Engineer: The site on PhnG, the alpha-D-ribose 1-methylphosphonate 5-triphosphate synthase subunit from Gammaproteobacteria, spans a helix and a sheet, mixing arginines with tyrosines and aliphatic side chains. How does an 86-residue minibinder cover the nonpolar surface while accommodating those charges?

The target is MEQEKQTPRQRWMSVLARTDANALITHWDKLALDPQYQLVRAPELGLAQVRARMGGTGNAFNMGDVTITRAVVRLGSGELGYSYVTGRNKRHAELAAVVDAMMQTSAHDALQQALISPLAAEKAEQEQLRAREVATSKVDFFTMVRGEDE

The starting binder is SSAREIVREVLQEAAALGGVASDFAKDAGVPPDEVSRYVRQMESKLESVFEEALSSGMSPEELEDYLLDKLFDLIDEFMNEIFSNQ

This is the structural model for those sequences.
């Protein structure tokens, strides 16, 4: 039941939102595609603040800022594409929206193979490397503190 | 397209965008329970917009354009709220 909360579109939109801008642009340029589309909502930068509350009930304080860029496009064939992406790269947001729209067309399988799947794999590898670095630091710490086997 | 079919399509767009926003917020460190709460708030606000729009007498074309415009406004508001309140 919980596994069905994320549709295929939600998955590719999440990949596009989280990917590195240069990775997306590089993969896209290799495809040499030139789709027709219109901007329904041009790329616009926003600032989201990550806040926390002291003691669970205290006043909020800012833990950091996250810049988000959002775009909405419509293909000549009528499909709507929507994006929001981390950072302030307007080209990233525009391409992500275009890809989202094109994934809803007959171009789906080609873009899945050439763009979405490679980007998802690159992101998964980055997260694995980060997780291993954290785990290694944890092991070193516990070994130093305890000084025993196990 | 009937008004009900247009509403169904816009709700599907909202669910897709809510899922992406949920994943994005989780990566930024927002607690999953808080993300789920904001998604439900966005869905509730969208339902209110649908009820008002359906009683307005808009043509199907006017209804689709209006609902999509409102959806994108609500998504922008949702993203601002989810990060501002954490």
């Amino acid at each position: 039941m919980e596994q069905e909360k994320q549709t295929p579109r939600q998955r590719w939109m999440s990949v596009l939102a989280r990917t590195d801008a240069n990775a997306l642009i590089t993969h896209w340029d290799k495809l040499a595609l030139d789709p027709q589309y219109q901007l329904v909502r041009a790329p616009e930068l926003g600032l989201a603040q990550v806040r926390a509350r002291m003691g669970g009930t205290g006043n909020a304080f800012n833990m950091g800022d996250v810049t988000i860029t959002r775009a909405v496009v419509r293909l000549g064939s009528g499909e709507l594409g929507y994006s929001y992406v981390t950072g302030r790269n307007k080209r990233h947001a525009e391409l992500a929206a275009v890809v989202d729209a094109m994934m809803q067309t007959s171009a789906h399988d080609a873009l899945q193979q050439a763009l979405i799947s490679p980007l998802a794999a690159e992101k998964a590898e980055q997260e694995q490397l980060r997780a291993r670095e954290v785990a290694t630091s944890k092991v070193d710490f516990f070994t130093m503190v305890r000084g025993e086997d196990e | 397209s009937s008004a009900r079919e247009i509403v169904r399509e816009v709700l599907q767009e909202a669910a897709a965008l809510g899922g992406v926003a949920s994943d994005f917020a989780k990566d930024a460190g927002v607690p999953p329970d808080e993300v789920s709460r904001y998604v439900r708030q966005m869905e509730s606000k969208l339902e209110s917009v649908f009820e008002e729009a359906l009683s307005s007498g808009m043509s199907p074309e006017e209804l689709e354009d209006y609902l999509l415009d409102k959806l994108f406004d609500l998504i922008d508001e949702f993203m601002n709220e989810i990060f501002s309140n954490q």

Analyst: We can compare variants, each built on the best design so far. Every structure and binding effect here is computed, not measured.

Engineer: Begin with the binder mutations F24V/D76Y.

Analyst: Phe24, in the binder's first helix, rests on the target's Tyr84 and Thr86, while Asp76, in its third, pairs with the target's Arg70. The variant ranks lower, with no reliable pose. Losing either the ring or the salt bridge could be responsible.

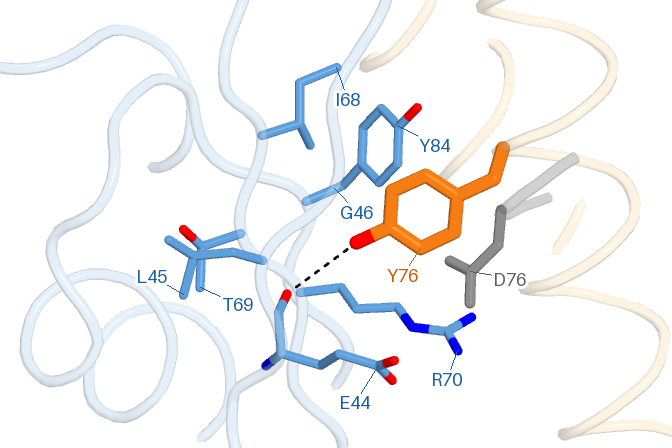
D76Y near the target's Arg70 and Tyr84, with the old side chain gray, the new one orange and target residues blue. The close-ups each come from a single predicted structure, whose polar contacts are dashed; the text counts only contacts that most of the models share.

Engineer: What about L17Q, in the first helix?

Analyst: Leu17 lies against the target's Met13 and Tyr82. The calculation disfavors glutamine and cannot place the binder confidently. A polar amide probably suits that greasy patch poorly.

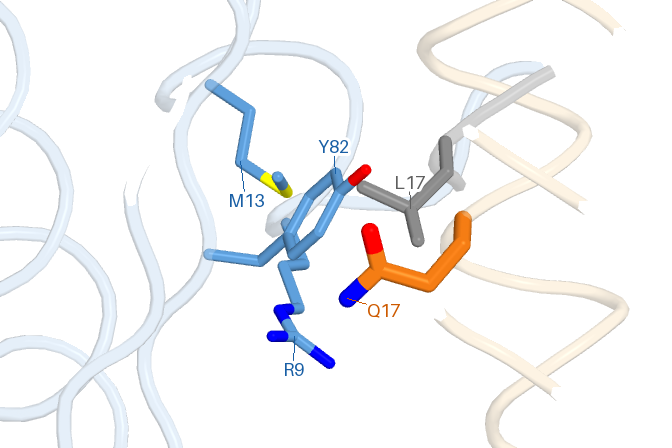
L17Q with the target's Arg9, Met13 and Tyr82.

Engineer: And V20Q, one turn along?

Analyst: Val20 also touches the target's Met13. The modelled interaction gets weaker, and the pose is uncertain. Burying an amide without hydrogen-bond partners may be the cost.

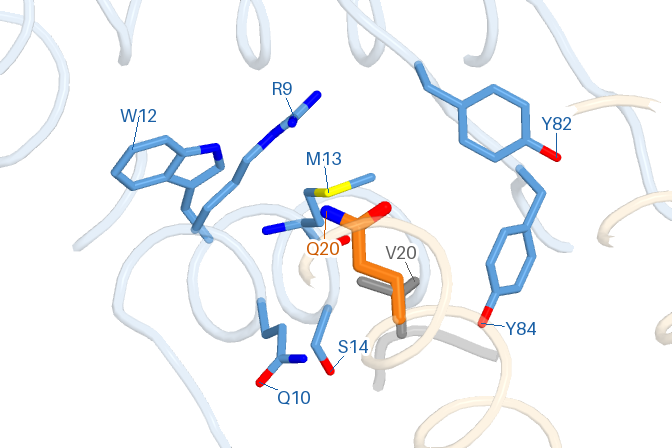
V20Q, laid onto the earlier design's pose, near the target's Met13 and Tyr84.

Engineer: What does its neighbor do under A21V?

Analyst: Ala21 has no consistent target contact. Valine ranks about the same, without a dependable pose to interpret, so alanine stays.

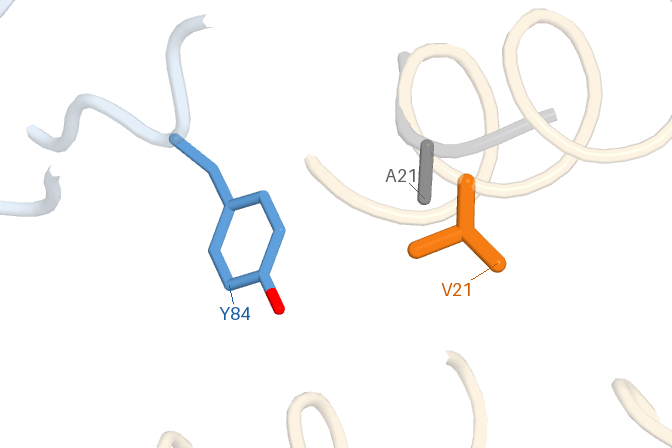
A21V with the target's Tyr84.

Engineer: How about Q86N, at the binder's tail?

Analyst: Gln86 only grazes the target's Arg51, Ala52 and Arg53. Asparagine underperforms in silico and leaves the placement unsettled. Such faint contacts don't explain the drop.

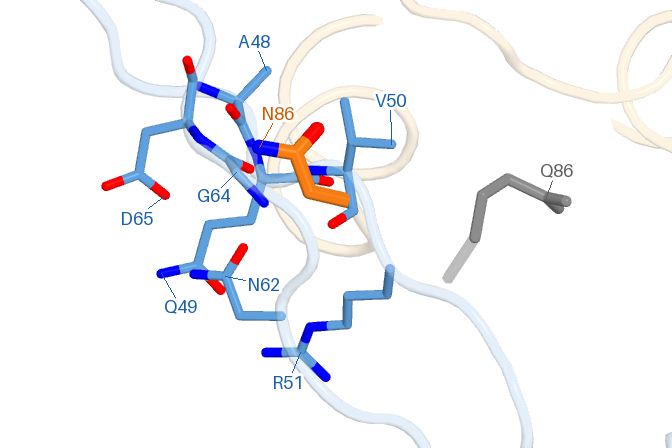
Q86N, laid onto the earlier design's pose, near the target's Val50 and Arg51.

Engineer: Take I75K, in the third helix.

Analyst: Ile75 makes no steady contact with the target. Lysine ranks lower, with no trustworthy pose. A charge might disturb the binder's own packing, though that is conjecture.

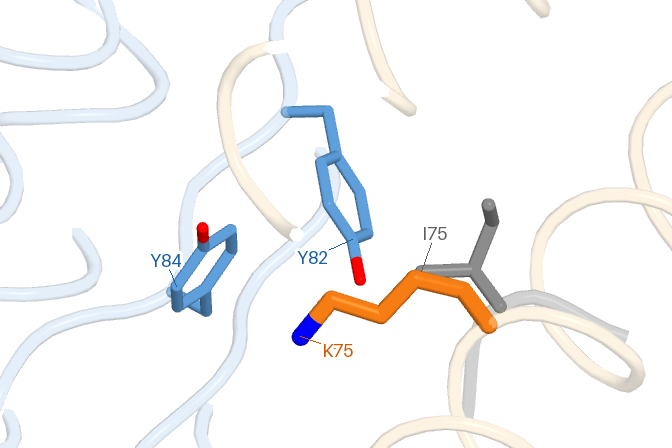
I75K, laid onto the earlier design's pose, with the target's Tyr82 and Tyr84.

Engineer: What happens with D27S?

Analyst: Asp27, in the first helix, forms a salt bridge with the target's Arg18. The ranking hardly moves, and aspartate stays. That bridge may be dispensable, but the variant's pose is too uncertain to say.

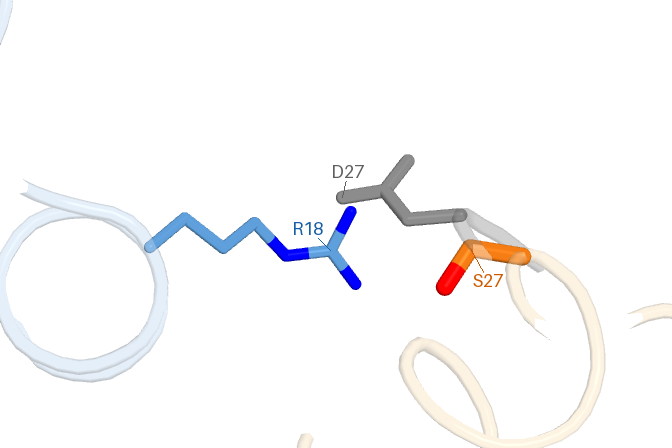
D27S with the target's Arg18.

Engineer: And F72E?

Analyst: Phe72, in the binder's third helix, sits on the target's Val72. Glutamate is disfavored by the calculation, and no clear pose emerges. Despite the arginines nearby, a carboxylate is probably a poor cover for valine.

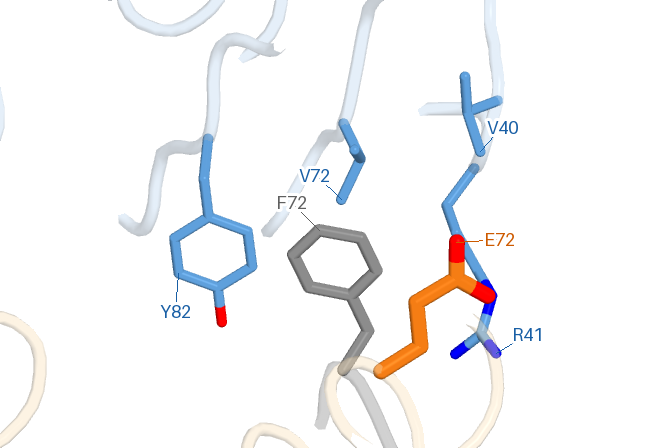
F72E, laid onto the earlier design's pose, near the target's Arg41, Val72 and Tyr82.

Engineer: Back at the tail, what about Q86Y?

Analyst: This again replaces the glutamine that brushes the target's Arg51 through Arg53. Tyrosine comes out about level in silico, with no firm pose to show a contact for the ring. The starting design remains the best so far.

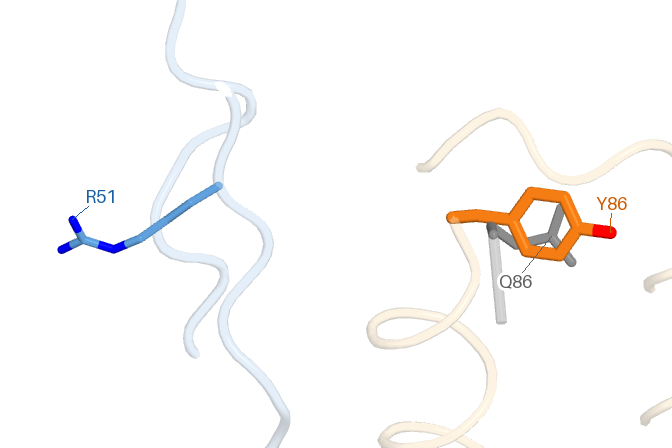
Q86Y with the target's Arg51.

Engineer: How does E13D fare?

Analyst: Glu13, in the first helix, makes a salt bridge with the target's Arg9. The modelled interaction gets much stronger, making this the best design so far. Asp13 keeps the bridge and also hydrogen-bonds to and packs against the target's Tyr82. Being one methylene shorter apparently puts the carboxylate where it can serve both partners.

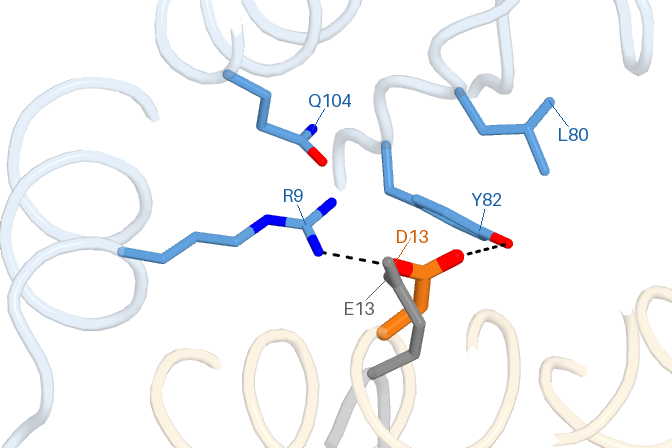
E13D with the target's Arg9, Leu80 and Tyr82.

Engineer: With Asp13 in place, consider L71F.

Analyst: Leu71, in the third helix, leans on the target's Tyr82. This variant ranks lower. Phenylalanine touches the same tyrosine and gains no new partner, so its bulk may simply fit less well.

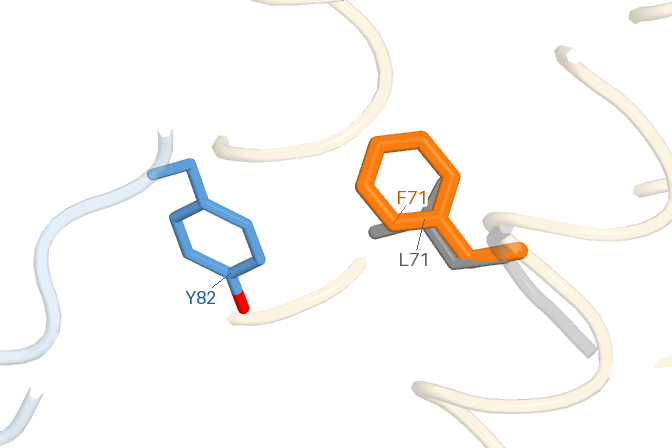
L71F with the target's Tyr82.

Engineer: What about E64K, in the same helix?

Analyst: Glu64 pairs with the target's Arg74. The calculation disfavors the reversal. Lysine packs against the target's Leu80 but brings a positive charge close to Arg74, likely trading attraction for repulsion.

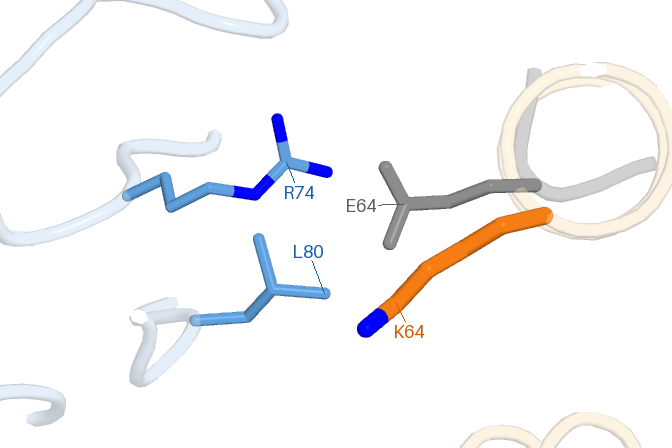
E64K with the target's Arg74 and Leu80.

Engineer: And L68I, a turn further on?

Analyst: Leu68 contacts the target's Tyr82. Isoleucine outperforms it in silico by a wide margin and is carried forward. It keeps that contact and adds the target's Arg41 and Val72, while the binder's Phe24 now reaches the target's Arg18. The two residues are isomers, so shape is the likely cause: branching nearer the backbone seems to fit this part of the sheet better.

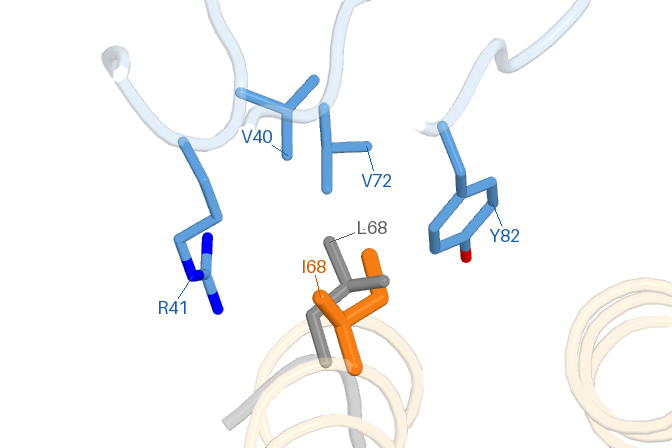
L68I with the target's Val40, Arg41, Val72 and Tyr82.

Engineer: What does F24H/D65S do?

Analyst: Phe24 now lies against the target's Ala17, Arg18 and Thr86. Asp65, in the third helix, holds the target's Arg41 through a salt bridge and a backbone hydrogen bond. The pair ranks higher and becomes the best design so far.

His24 keeps Ala17 and Thr86, loses Arg18 and hydrogen-bonds to the backbone of the target's Tyr84. Ser65 retains the backbone bond and replaces the bridge with a hydrogen bond to Arg41. The binder's Val20 also gains contact with Tyr84. A ring that both packs and hydrogen-bonds plausibly helps, but neither mutation appears alone, so the credit can't be divided.

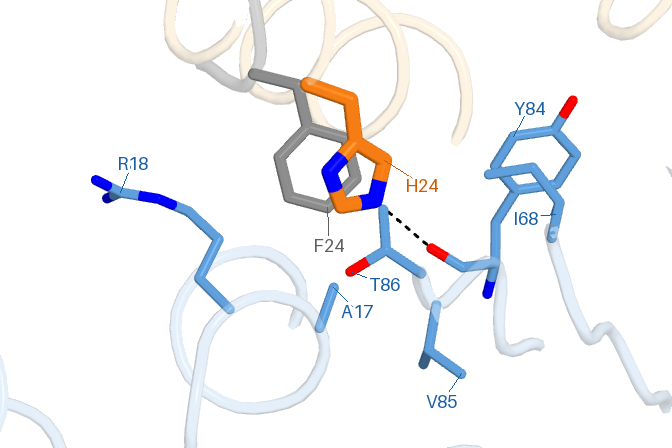
F24H with the target's Ala17, Arg18, Tyr84 and Thr86.

Engineer: How about L17P?

Analyst: Leu17 still covers the target's Met13 and Tyr82. With proline, the modelled interaction gets far weaker and the pose becomes unreliable. Proline lacks the backbone NH that a helix needs, so it probably distorts the helix as well as removing leucine's reach.

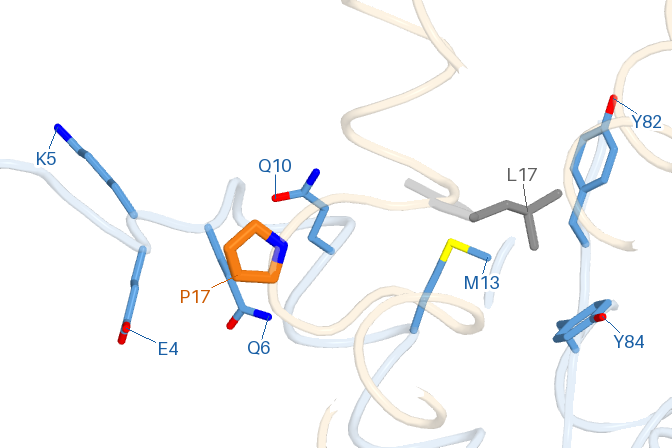
L17P, laid onto the earlier design's pose, near the target's Gln10, Met13 and Tyr82.

Engineer: And Q86D?

Analyst: In the current design, Gln86 makes a backbone hydrogen bond with the target's Arg51. Aspartate ranks lower and holds no lasting contact, despite its opposite charge. Asparagine also fell and tyrosine held level, so short side chains may suit this position poorly, though the contacts don't show why.

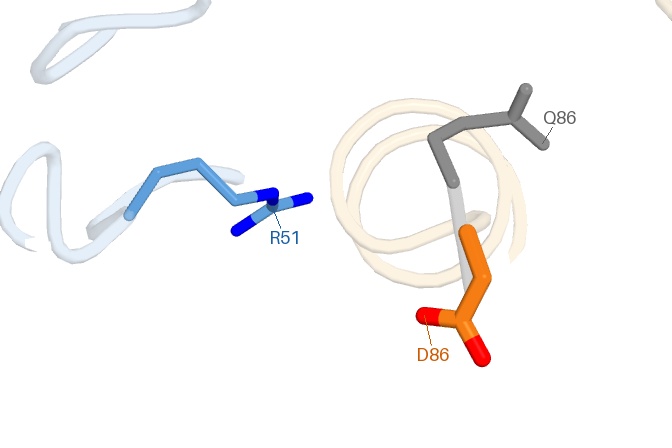
Q86D with the target's Arg51.

Engineer: What about D13A/V20I?

Analyst: Asp13 engages the target's Arg9 and Tyr82, and Val20 touches the target's Met13 and Tyr84. The combination underperforms in silico. Ala13 still packs against Tyr82 but loses the salt bridge and hydrogen bond. Ile20 keeps Met13 and exchanges Tyr84 for the target's Ala17.

The binder's Ala16 gains the target's Gln10 and Met13, but its Asp23 loses a hydrogen bond to the target's Gln6, and its His24 loses both Ala17 and the bond to Tyr84. The missing carboxylate could be to blame, as could a helix shift caused by the larger isoleucine.

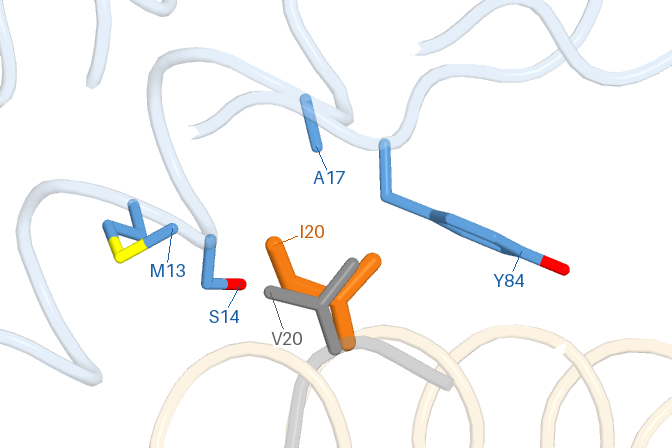
V20I with the target's Met13, Ser14, Ala17 and Tyr84.

Engineer: Consider G18V/F83H.

Analyst: Gly18, in the first helix, has no stable target contact, and Phe83, in the third, rests on the target's Val50. The calculation has no real preference, so neither mutation is kept. Val18 finds no steady partner either, and His83 touches the target's Val66 instead, perhaps an even exchange.

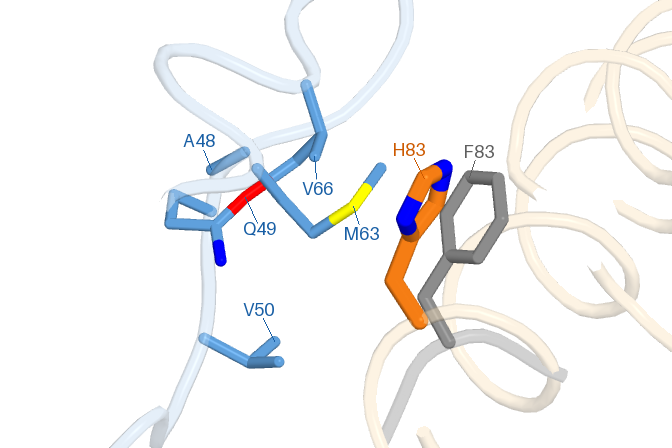
F83H with the target's Val50, Met63 and Val66.

Engineer: And L17M/N80T?

Analyst: Leu17 sits on the target's Met13 and Tyr82, while Asn80, in the third helix, skims the target's Leu47 and Gln49. The modelled interaction is essentially unchanged, and the pair isn't adopted. Met17 keeps both contacts and adds the target's Tyr84, and the binder's Leu71 picks up Tyr82. Thr80 remains marginal, just brushing the same two residues and the target's Ala48. Unlike glutamine or proline, methionine is both nonpolar and helix-friendly, which may be why it seems tolerated.

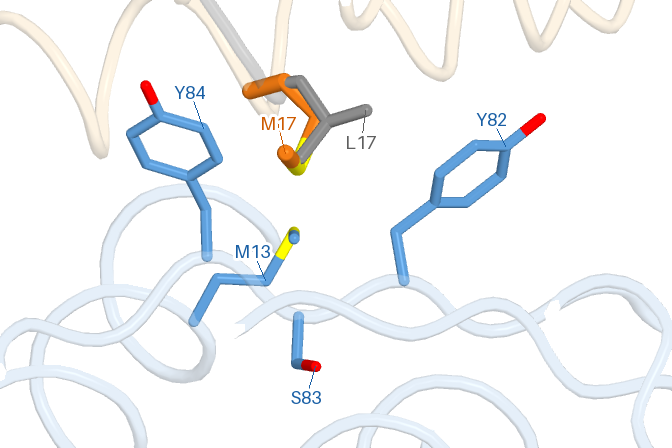
L17M with the target's Met13, Tyr82 and Tyr84.

Engineer: Which design comes out best overall?

Analyst: The one carrying E13D/F24H/D65S/L68I. It ranks far higher than the start, and its predicted interface is confident.

Its sequence is SSAREIVREVLQDAAALGGVASDHAKDAGVPPDEVSRYVRQMESKLESVFEEALSSGMSPEELESYLIDKLFDLIDEFMNEIFSNQ

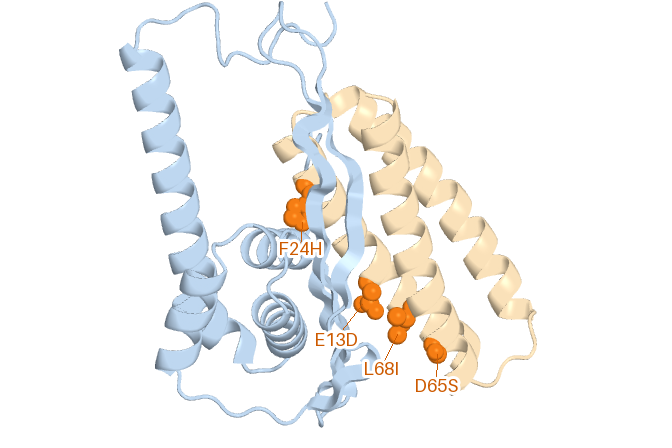
The whole final complex, with the target pale blue, the binder pale orange and side chains that differ from the start as orange spheres.

Engineer: So what does this target want from a binder?

Analyst: The predictions favor two helices with a nonpolar center and well-placed polar groups around it. Binder positions 17 and 20 suit hydrophobic side chains against the target's Met13, Tyr82 and Tyr84. Isoleucine at 68 and phenylalanine at 72 cover the target's Val72, while the binder's Ile75 and Met79 lie on Tyr84.

Around that center, the calculation prefers aspartate at binder position 13, reaching the target's Arg9 and Tyr82, and an acid at 64, facing the target's Arg74. The binder's Asp27, Asp69 and Asp76 also pair with arginines, though no variant isolates a benefit from them. His24 and Ser65 are favored as a pair, each offering a hydrogen bond.

The predictions argue against glutamine at binder positions 17 and 20, proline at 17, charges at 72 and 75, lysine at 64, phenylalanine at 71, and asparagine or aspartate at 86. The largest computed gains come from small changes of length or branching that preserve a side chain's chemistry while letting it reach more partners.